# Fitting a nanobody to a helical surface on a response regulator receiver protein

The surface this nanobody covers is a mostly helical patch on a response regulator receiver protein from Cyanophyceae. Acidic side chains sit beside leucines and aromatic rings, so a binder meets charge and grease within a few turns of helix.

The target, possibly one domain of a larger protein: MEILVIDYDEYSLLLIDDFLTLNNFQVLTANNARTGLQIAREQQPDLIICELNLPRLSGYEVLRILRSEPSTAGIPFWFLSFEADMATRRRALQQGADGYFTKPINLNELLSAIRDRF

The starting nanobody, 123 residues long: QVQLVESGGALVQPGGSLRLSCAASGFTGIVTLPRWYRQAPGKEREWVAGILLLLNLISYEDSVKGRFTISRDDARNTVYLQMNSLKPEDTAVYYCAAREYNRRRLTDIREYWGQGTQVTVSS

The patch comprises target residues E10, Y11, L13, L14, L15, D17, D18, F19, T21, L22, N23 and L107 in helices, plus N24 in a loop. Numbering runs sequentially along each chain, with no antibody scheme, and CDR1, CDR2 and CDR3 are the nanobody's binding loops.

Each variant makes one script-chosen mutation in the best design so far, called the current lead. All structures and outcomes here are computational, predicted by a model rather than measured in an assay.

## R35→K

Can lysine stand in for arginine in CDR1? The calculation disfavors the swap, and the starting design remains the current lead. Lysine keeps the positive charge but gives up arginine's flat, hydrogen-bonding guanidinium group. Neither design is placed reliably on the target, so contacts cannot explain the difference.

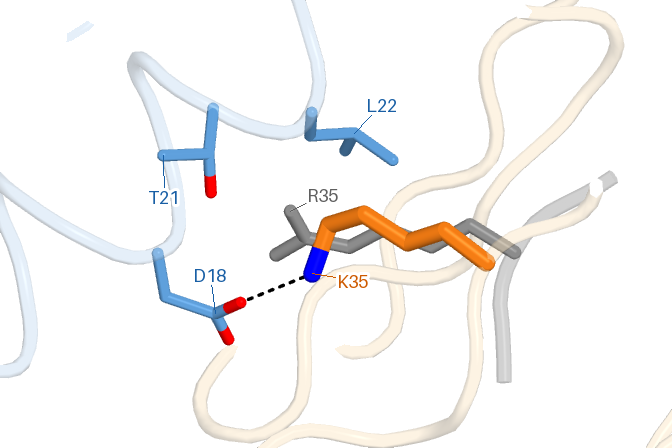
Binder mutation R35→K with target D18, T21 and L22, showing the old side chain in gray, the new one in orange and the target's residues in blue. In every panel, a dashed line is a polar contact in that particular model; only those that persist from model to model count as bonds in the text.

## L53→H

What does a polar ring do in place of a CDR2 leucine? L53→H is predicted to destabilize the complex and is dropped. Histidine changes both shape and polarity, but the nanobody's position is uncertain before and after, which leaves the cause open.

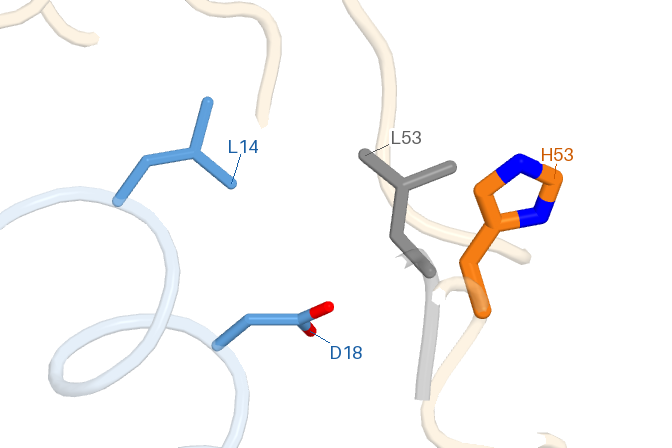
Binder mutation L53→H, drawn with target L14 and D18.

## I51→M

How does an unbranched side chain fare at CDR2 position 51? I51→M is favored by the calculation and becomes the current lead. Where the starting design has no dependable placement, the new methionine can be located, just grazing target L22. So faint a contact hardly explains the gain, though methionine's flexibility might help the loop settle.

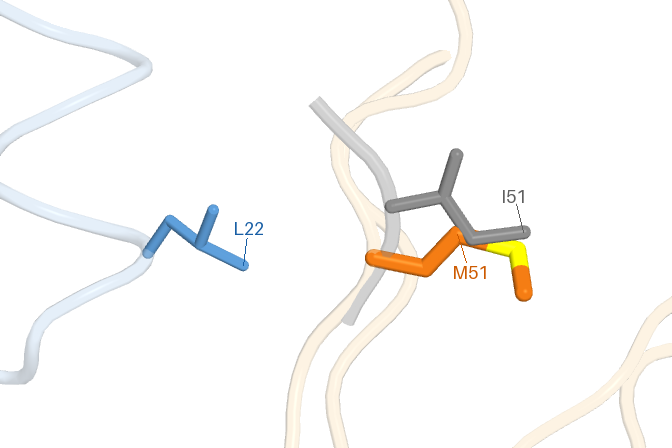
Binder mutation I51→M, drawn with target L22.

## Y101→R

What happens when a CDR3 tyrosine gives way to a positive charge? Y101→R is predicted to stabilize the complex greatly, and it is carried forward.

The tyrosine rests against target L14 and D18 and hydrogen-bonds to D18. Arginine still lies along L14, while forming salt bridges with D17 and D18. It probably suits this spot because its hydrocarbon stem can cover the leucine as its charged tip reaches the neighboring acids. Elsewhere, binder T32 gains a hydrogen bond to D18, and binder R35 loses its packing against target T21.

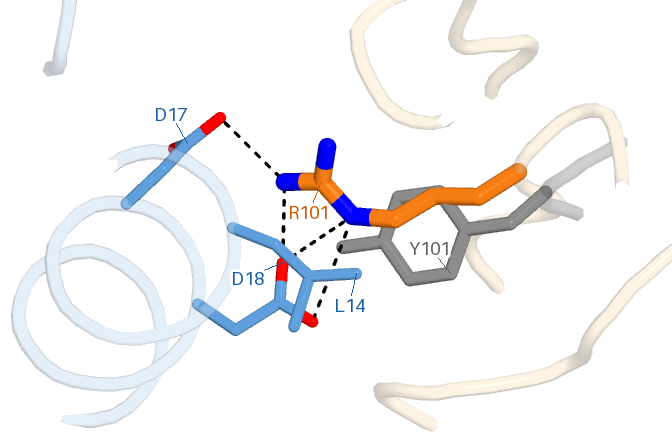
Binder mutation Y101→R alongside target L14, D17 and D18.

## I109→F

Does an aromatic ring at CDR3 position 109 make a difference? I109→F leaves predicted stability about the same, so the current lead stands. Isoleucine and phenylalanine each only brush target D17, suggesting a peripheral position where extra bulk finds little to do.

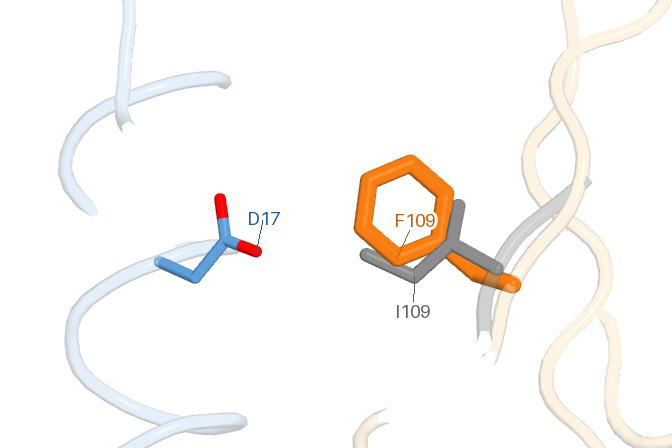
Binder mutation I109→F alongside target D17.

## L54→Y

How does tyrosine compare with leucine at CDR2 position 54? The calculation favors L54→Y, which joins the current lead.

Leucine only skims target L14. Tyrosine settles against L14 and D18 and hydrogen-bonds to D18, so the likely benefit is a ring for the greasy residue paired with a hydroxyl for the acid. The gain comes even though binder T32 loses its hydrogen bond to D18 and binder L55 eases away from target L15.

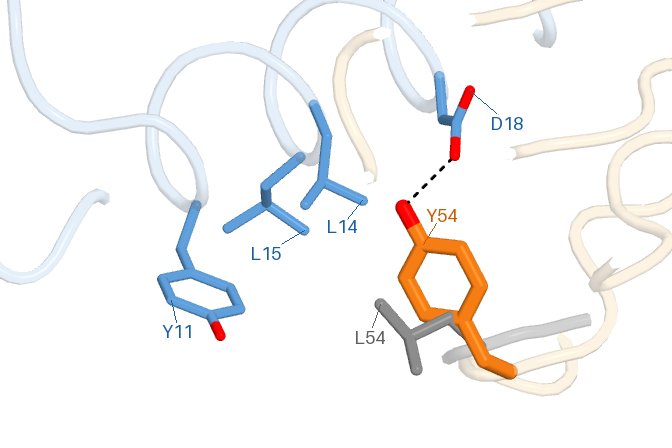
Binder mutation L54→Y with target Y11, L14, L15 and D18.

## T32→R

What about another arginine near the acids, this time in CDR1? T32→R is predicted to destabilize the complex and is not kept.

In the current lead, threonine lightly touches target D18, whereas arginine finds no lasting partner on the target. New packing by binder R35, L55 and L57, on target T21, L15 and L22 respectively, does not compensate. Being near an acid is apparently of little use unless the charge can be aimed at it.

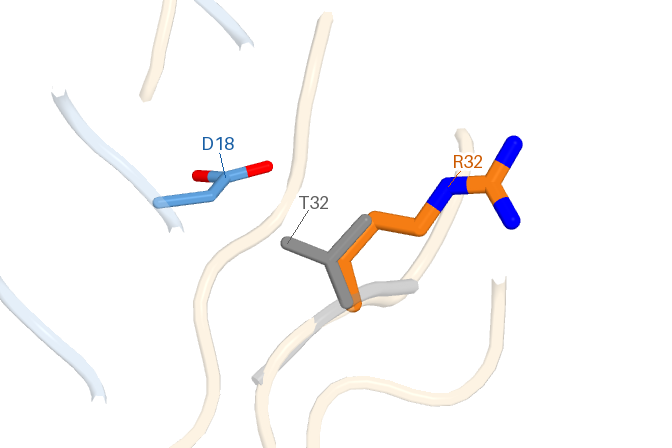
Binder mutation T32→R, drawn with target D18.

## L33→M

Does a longer hydrophobic side chain matter at CDR1 position 33? The calculation is essentially indifferent to L33→M, and leucine stays. Leucine already sits against target T21 and L22. Methionine keeps those contacts and extends to D18, while binder L52 picks up packing on L22. Here, additional contact brings no clear predicted benefit.

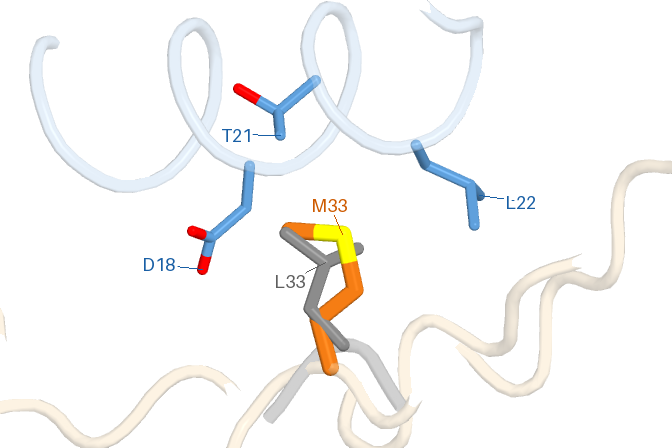
Binder mutation L33→M with target D18, T21 and L22.

## R99→T

What follows when a CDR3 arginine becomes small and neutral? R99→T is disfavored by the calculation, so the current lead keeps its arginine.

R99 forms salt bridges with target D17 and D18 and leans on T21. Threonine holds no consistent contact with the target, presumably for want of both reach and charge. Binder R35 gains packing on T21 and binder T107 on target L13, but these do not make up the loss.

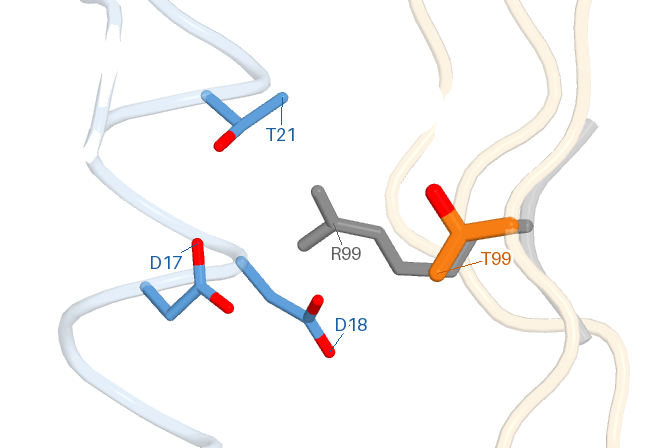
Binder mutation R99→T alongside target D17, D18 and T21.

## R101→A

How does the design respond to trimming CDR3 position 101 to a methyl group? R101→A is predicted to destabilize the complex and is set aside.

Alanine gives up the packing on target L14 and the salt bridges to D17 and D18. Binder R35, T107 and I109 gain contacts with target T21, L13 and L14 respectively, without rescuing the variant. Arginine outperforms both tyrosine and alanine here, which points to the value of length combined with positive charge.

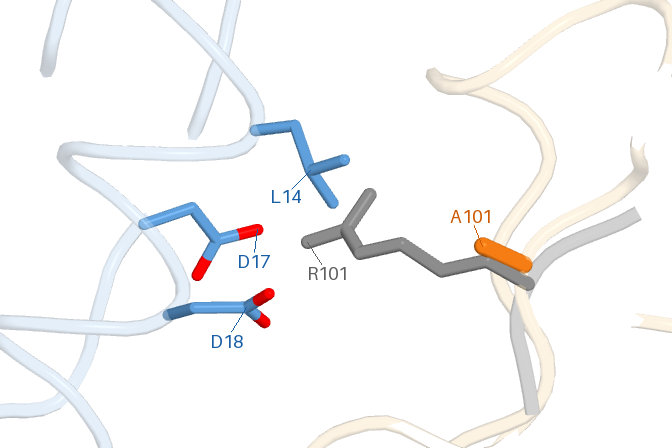
Binder mutation R101→A with target L14, D17 and D18.

## Y54→I

Can a branched aliphatic side chain do the job of the CDR2 tyrosine? The calculation disfavors Y54→I, and tyrosine remains.

Isoleucine makes only glancing contact with target Y11, L14 and L15, in place of tyrosine's close packing and hydrogen bond to D18. Binder T32 regains its bond to D18 and binder L55 its packing on L15. That resembles the earlier arrangement with leucine, and suggests that these shorter, nonpolar side chains cannot fill the site.

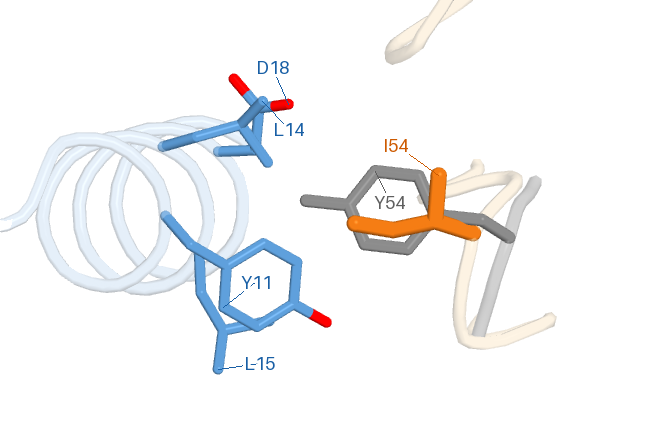
Binder mutation Y54→I with target Y11, L14, L15 and D18.

## L52→N

What does a polar amide of similar size do at CDR2 position 52? L52→N is predicted to destabilize the complex severely, and the current lead is unchanged.

Leucine nestles against target D18 and F19, while asparagine merely grazes these and L22. A plausible reason for the penalty is that an amide is costly to strip of water beside such greasy neighbors. Binder L106 also loses its packing on target E10. Restored contacts from binder T32 to D18 and from binder L55 to target L15 fall well short of offsetting the damage.

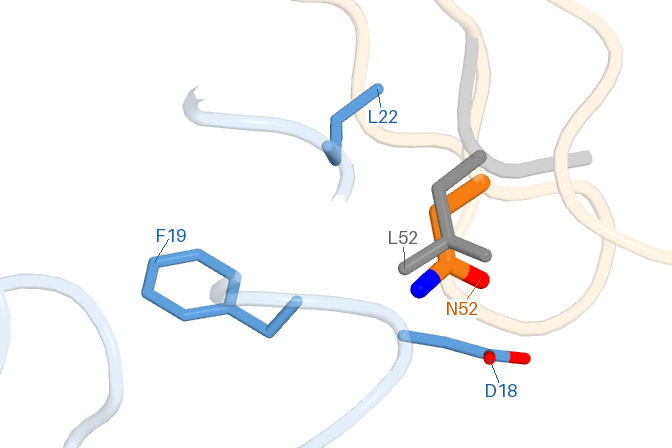
Binder mutation L52→N alongside target D18, F19 and L22.

## M51→I

How does the original isoleucine fare at CDR2 position 51, now that Y54 and R101 are in the binder? M51→I is favored by the calculation, and this reversion becomes the current lead.

Either side chain only brushes target L22. Elsewhere, binder R35 gains packing on target T21, and binder L106 loses a backbone hydrogen bond to target E10. These shifts do not clearly explain the result. Still, the reversal shows that a preference found in one sequence can flip once other positions change.

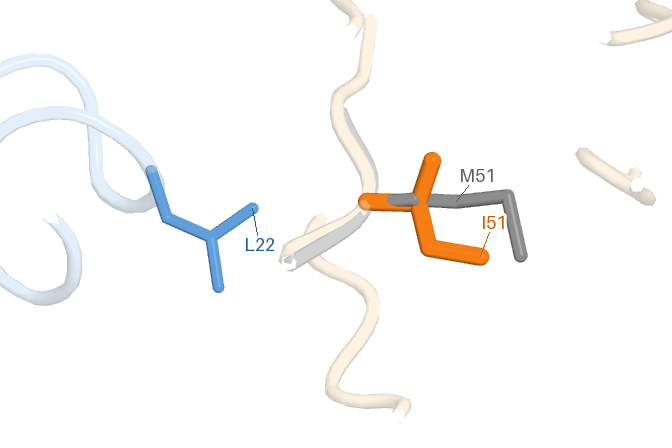
Binder mutation M51→I, drawn with target L22.

## L55→F

What comes of enlarging the CDR2 leucine at position 55? L55→F is predicted to destabilize the complex and is left behind. Leucine sits at the edge of contact with target L15 and L107, and phenylalanine presses against both. The contacts alone would suggest a gain, so they do not account for the outcome. The rigid ring may carry a cost in loop fit.

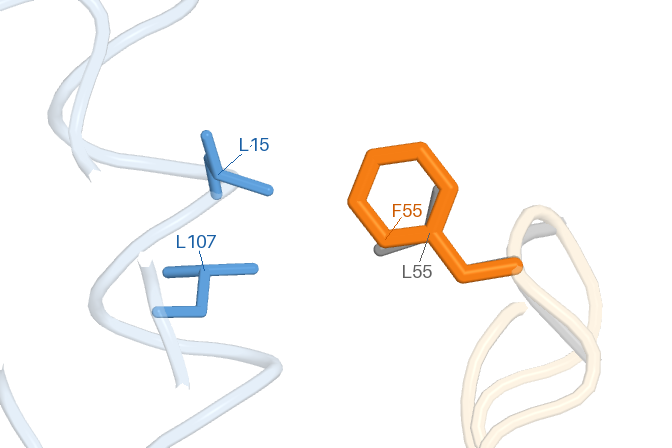
Binder mutation L55→F with target L15 and L107.

## Y54→M

Does a long, flexible side chain suit CDR2 position 54? Y54→M is disfavored by the calculation, so tyrosine stays. Methionine keeps no steady hold on the target, losing the packing on L14 and D18 along with the hydrogen bond to D18. Binder L106 recovers its backbone bond to target E10, but hydrophobic length seems a poor substitute for a ring with a polar tip.

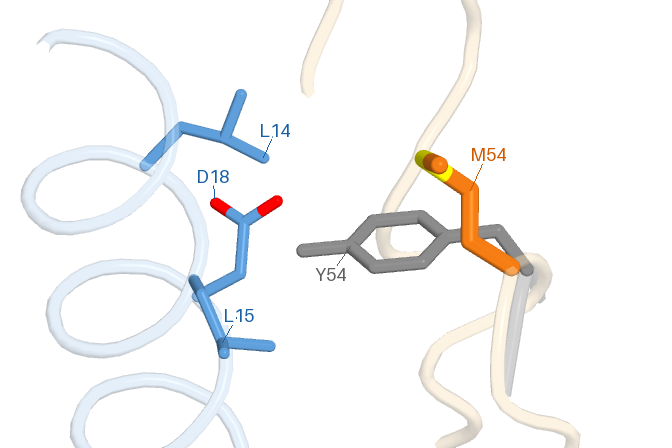
Binder mutation Y54→M alongside target L14, L15 and D18.

## Y54→W

And a larger aromatic that can also donate a hydrogen bond? Y54→W is predicted to destabilize the complex, and the current lead holds.

Tryptophan preserves the hydrogen bond to target D18 and the contact with L14, but its other packing shifts from D18 to L15. Binder L106 loses its packing on target Y11 while regaining the backbone bond to E10. A ring and a donor are evidently not enough, and tyrosine's particular size and geometry probably matter.

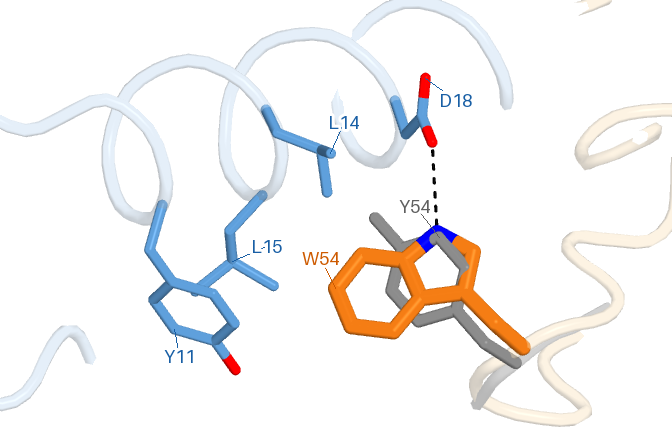
Binder mutation Y54→W with target Y11, L14, L15 and D18.

## T32→I

What if CDR1 position 32 keeps its branching but has no hydroxyl? T32→I makes no appreciable difference to predicted stability, and threonine is retained.

In the current lead, T32 hydrogen-bonds to target D18, which isoleucine only skims. Binder Y54 and L106 also lose packing on target L14, and binder R101 loses its salt bridge to D17. The even result is hard to explain from these losses, and it cautions against treating every modelled contact as essential.

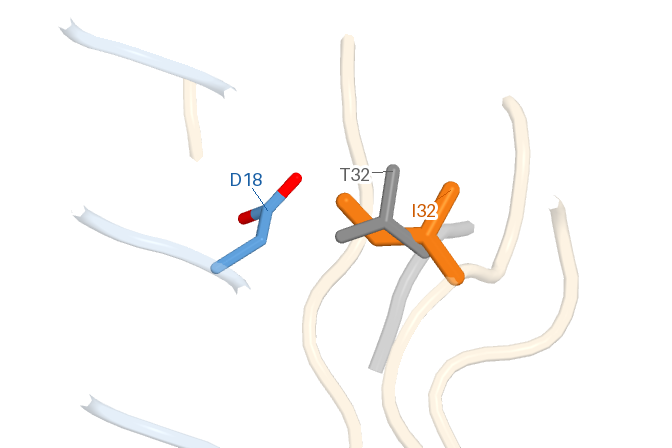
Binder mutation T32→I, drawn with target D18.

## L54→Y + Y101→R

The best design overall carries L54→Y + Y101→R, with position 51 back at its original isoleucine. The calculation favors it over the start by a wide margin, and its interface is predicted with confidence.

Its sequence: QVQLVESGGALVQPGGSLRLSCAASGFTGIVTLPRWYRQAPGKEREWVAGILLYLNLISYEDSVKGRFTISRDDARNTVYLQMNSLKPEDTAVYYCAARERNRRRLTDIREYWGQGTQVTVSS

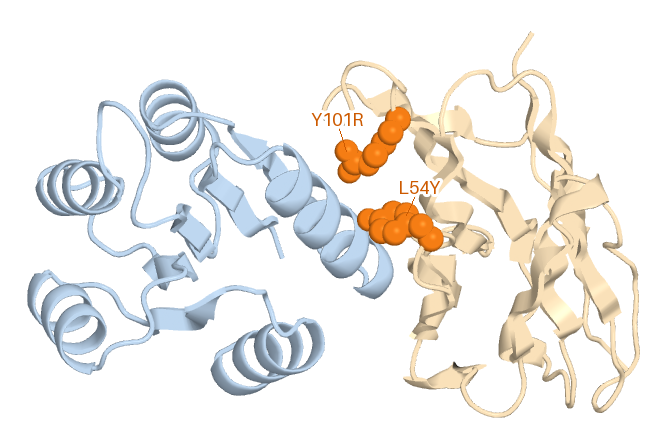
The whole final complex, with the target in pale blue, the binder in pale orange and the side chains from L54→Y + Y101→R as orange spheres.

## What this target wants from a binder

The predictions favor long, positively charged side chains aimed at target D17 and D18. Binder R99 and R101 supply them from CDR3 while also lying against target T21 and L14 respectively. Replacing either with a small, neutral residue is disfavored.

In CDR2, they favor tyrosine at position 54, where it covers target L14 and hydrogen-bonds to D18. Leucine, isoleucine, methionine and tryptophan all do less well. Position 52 appears to need a hydrophobic side chain such as leucine, although asparagine is the only alternative tried.

Around this center, binder L33 and R35 meet target T21, binder L57 rests on target F19, and binder S59 contacts target L22 and N23. Framework W47 reaches target N24, while binder L106 and T107 cover the end near target E10. Most of these positions are untested, so their importance is less certain. Binder positions 32, 33 and 109 tolerate isoleucine, methionine and phenylalanine respectively, without gain.

The predictions argue against a polar amide at binder position 52, an arginine at 32 and a bulkier ring at 54 or 55. What they favor is a side chain that fits against the helix and ends in a charge or hydroxyl placed where the target's aspartates can use it.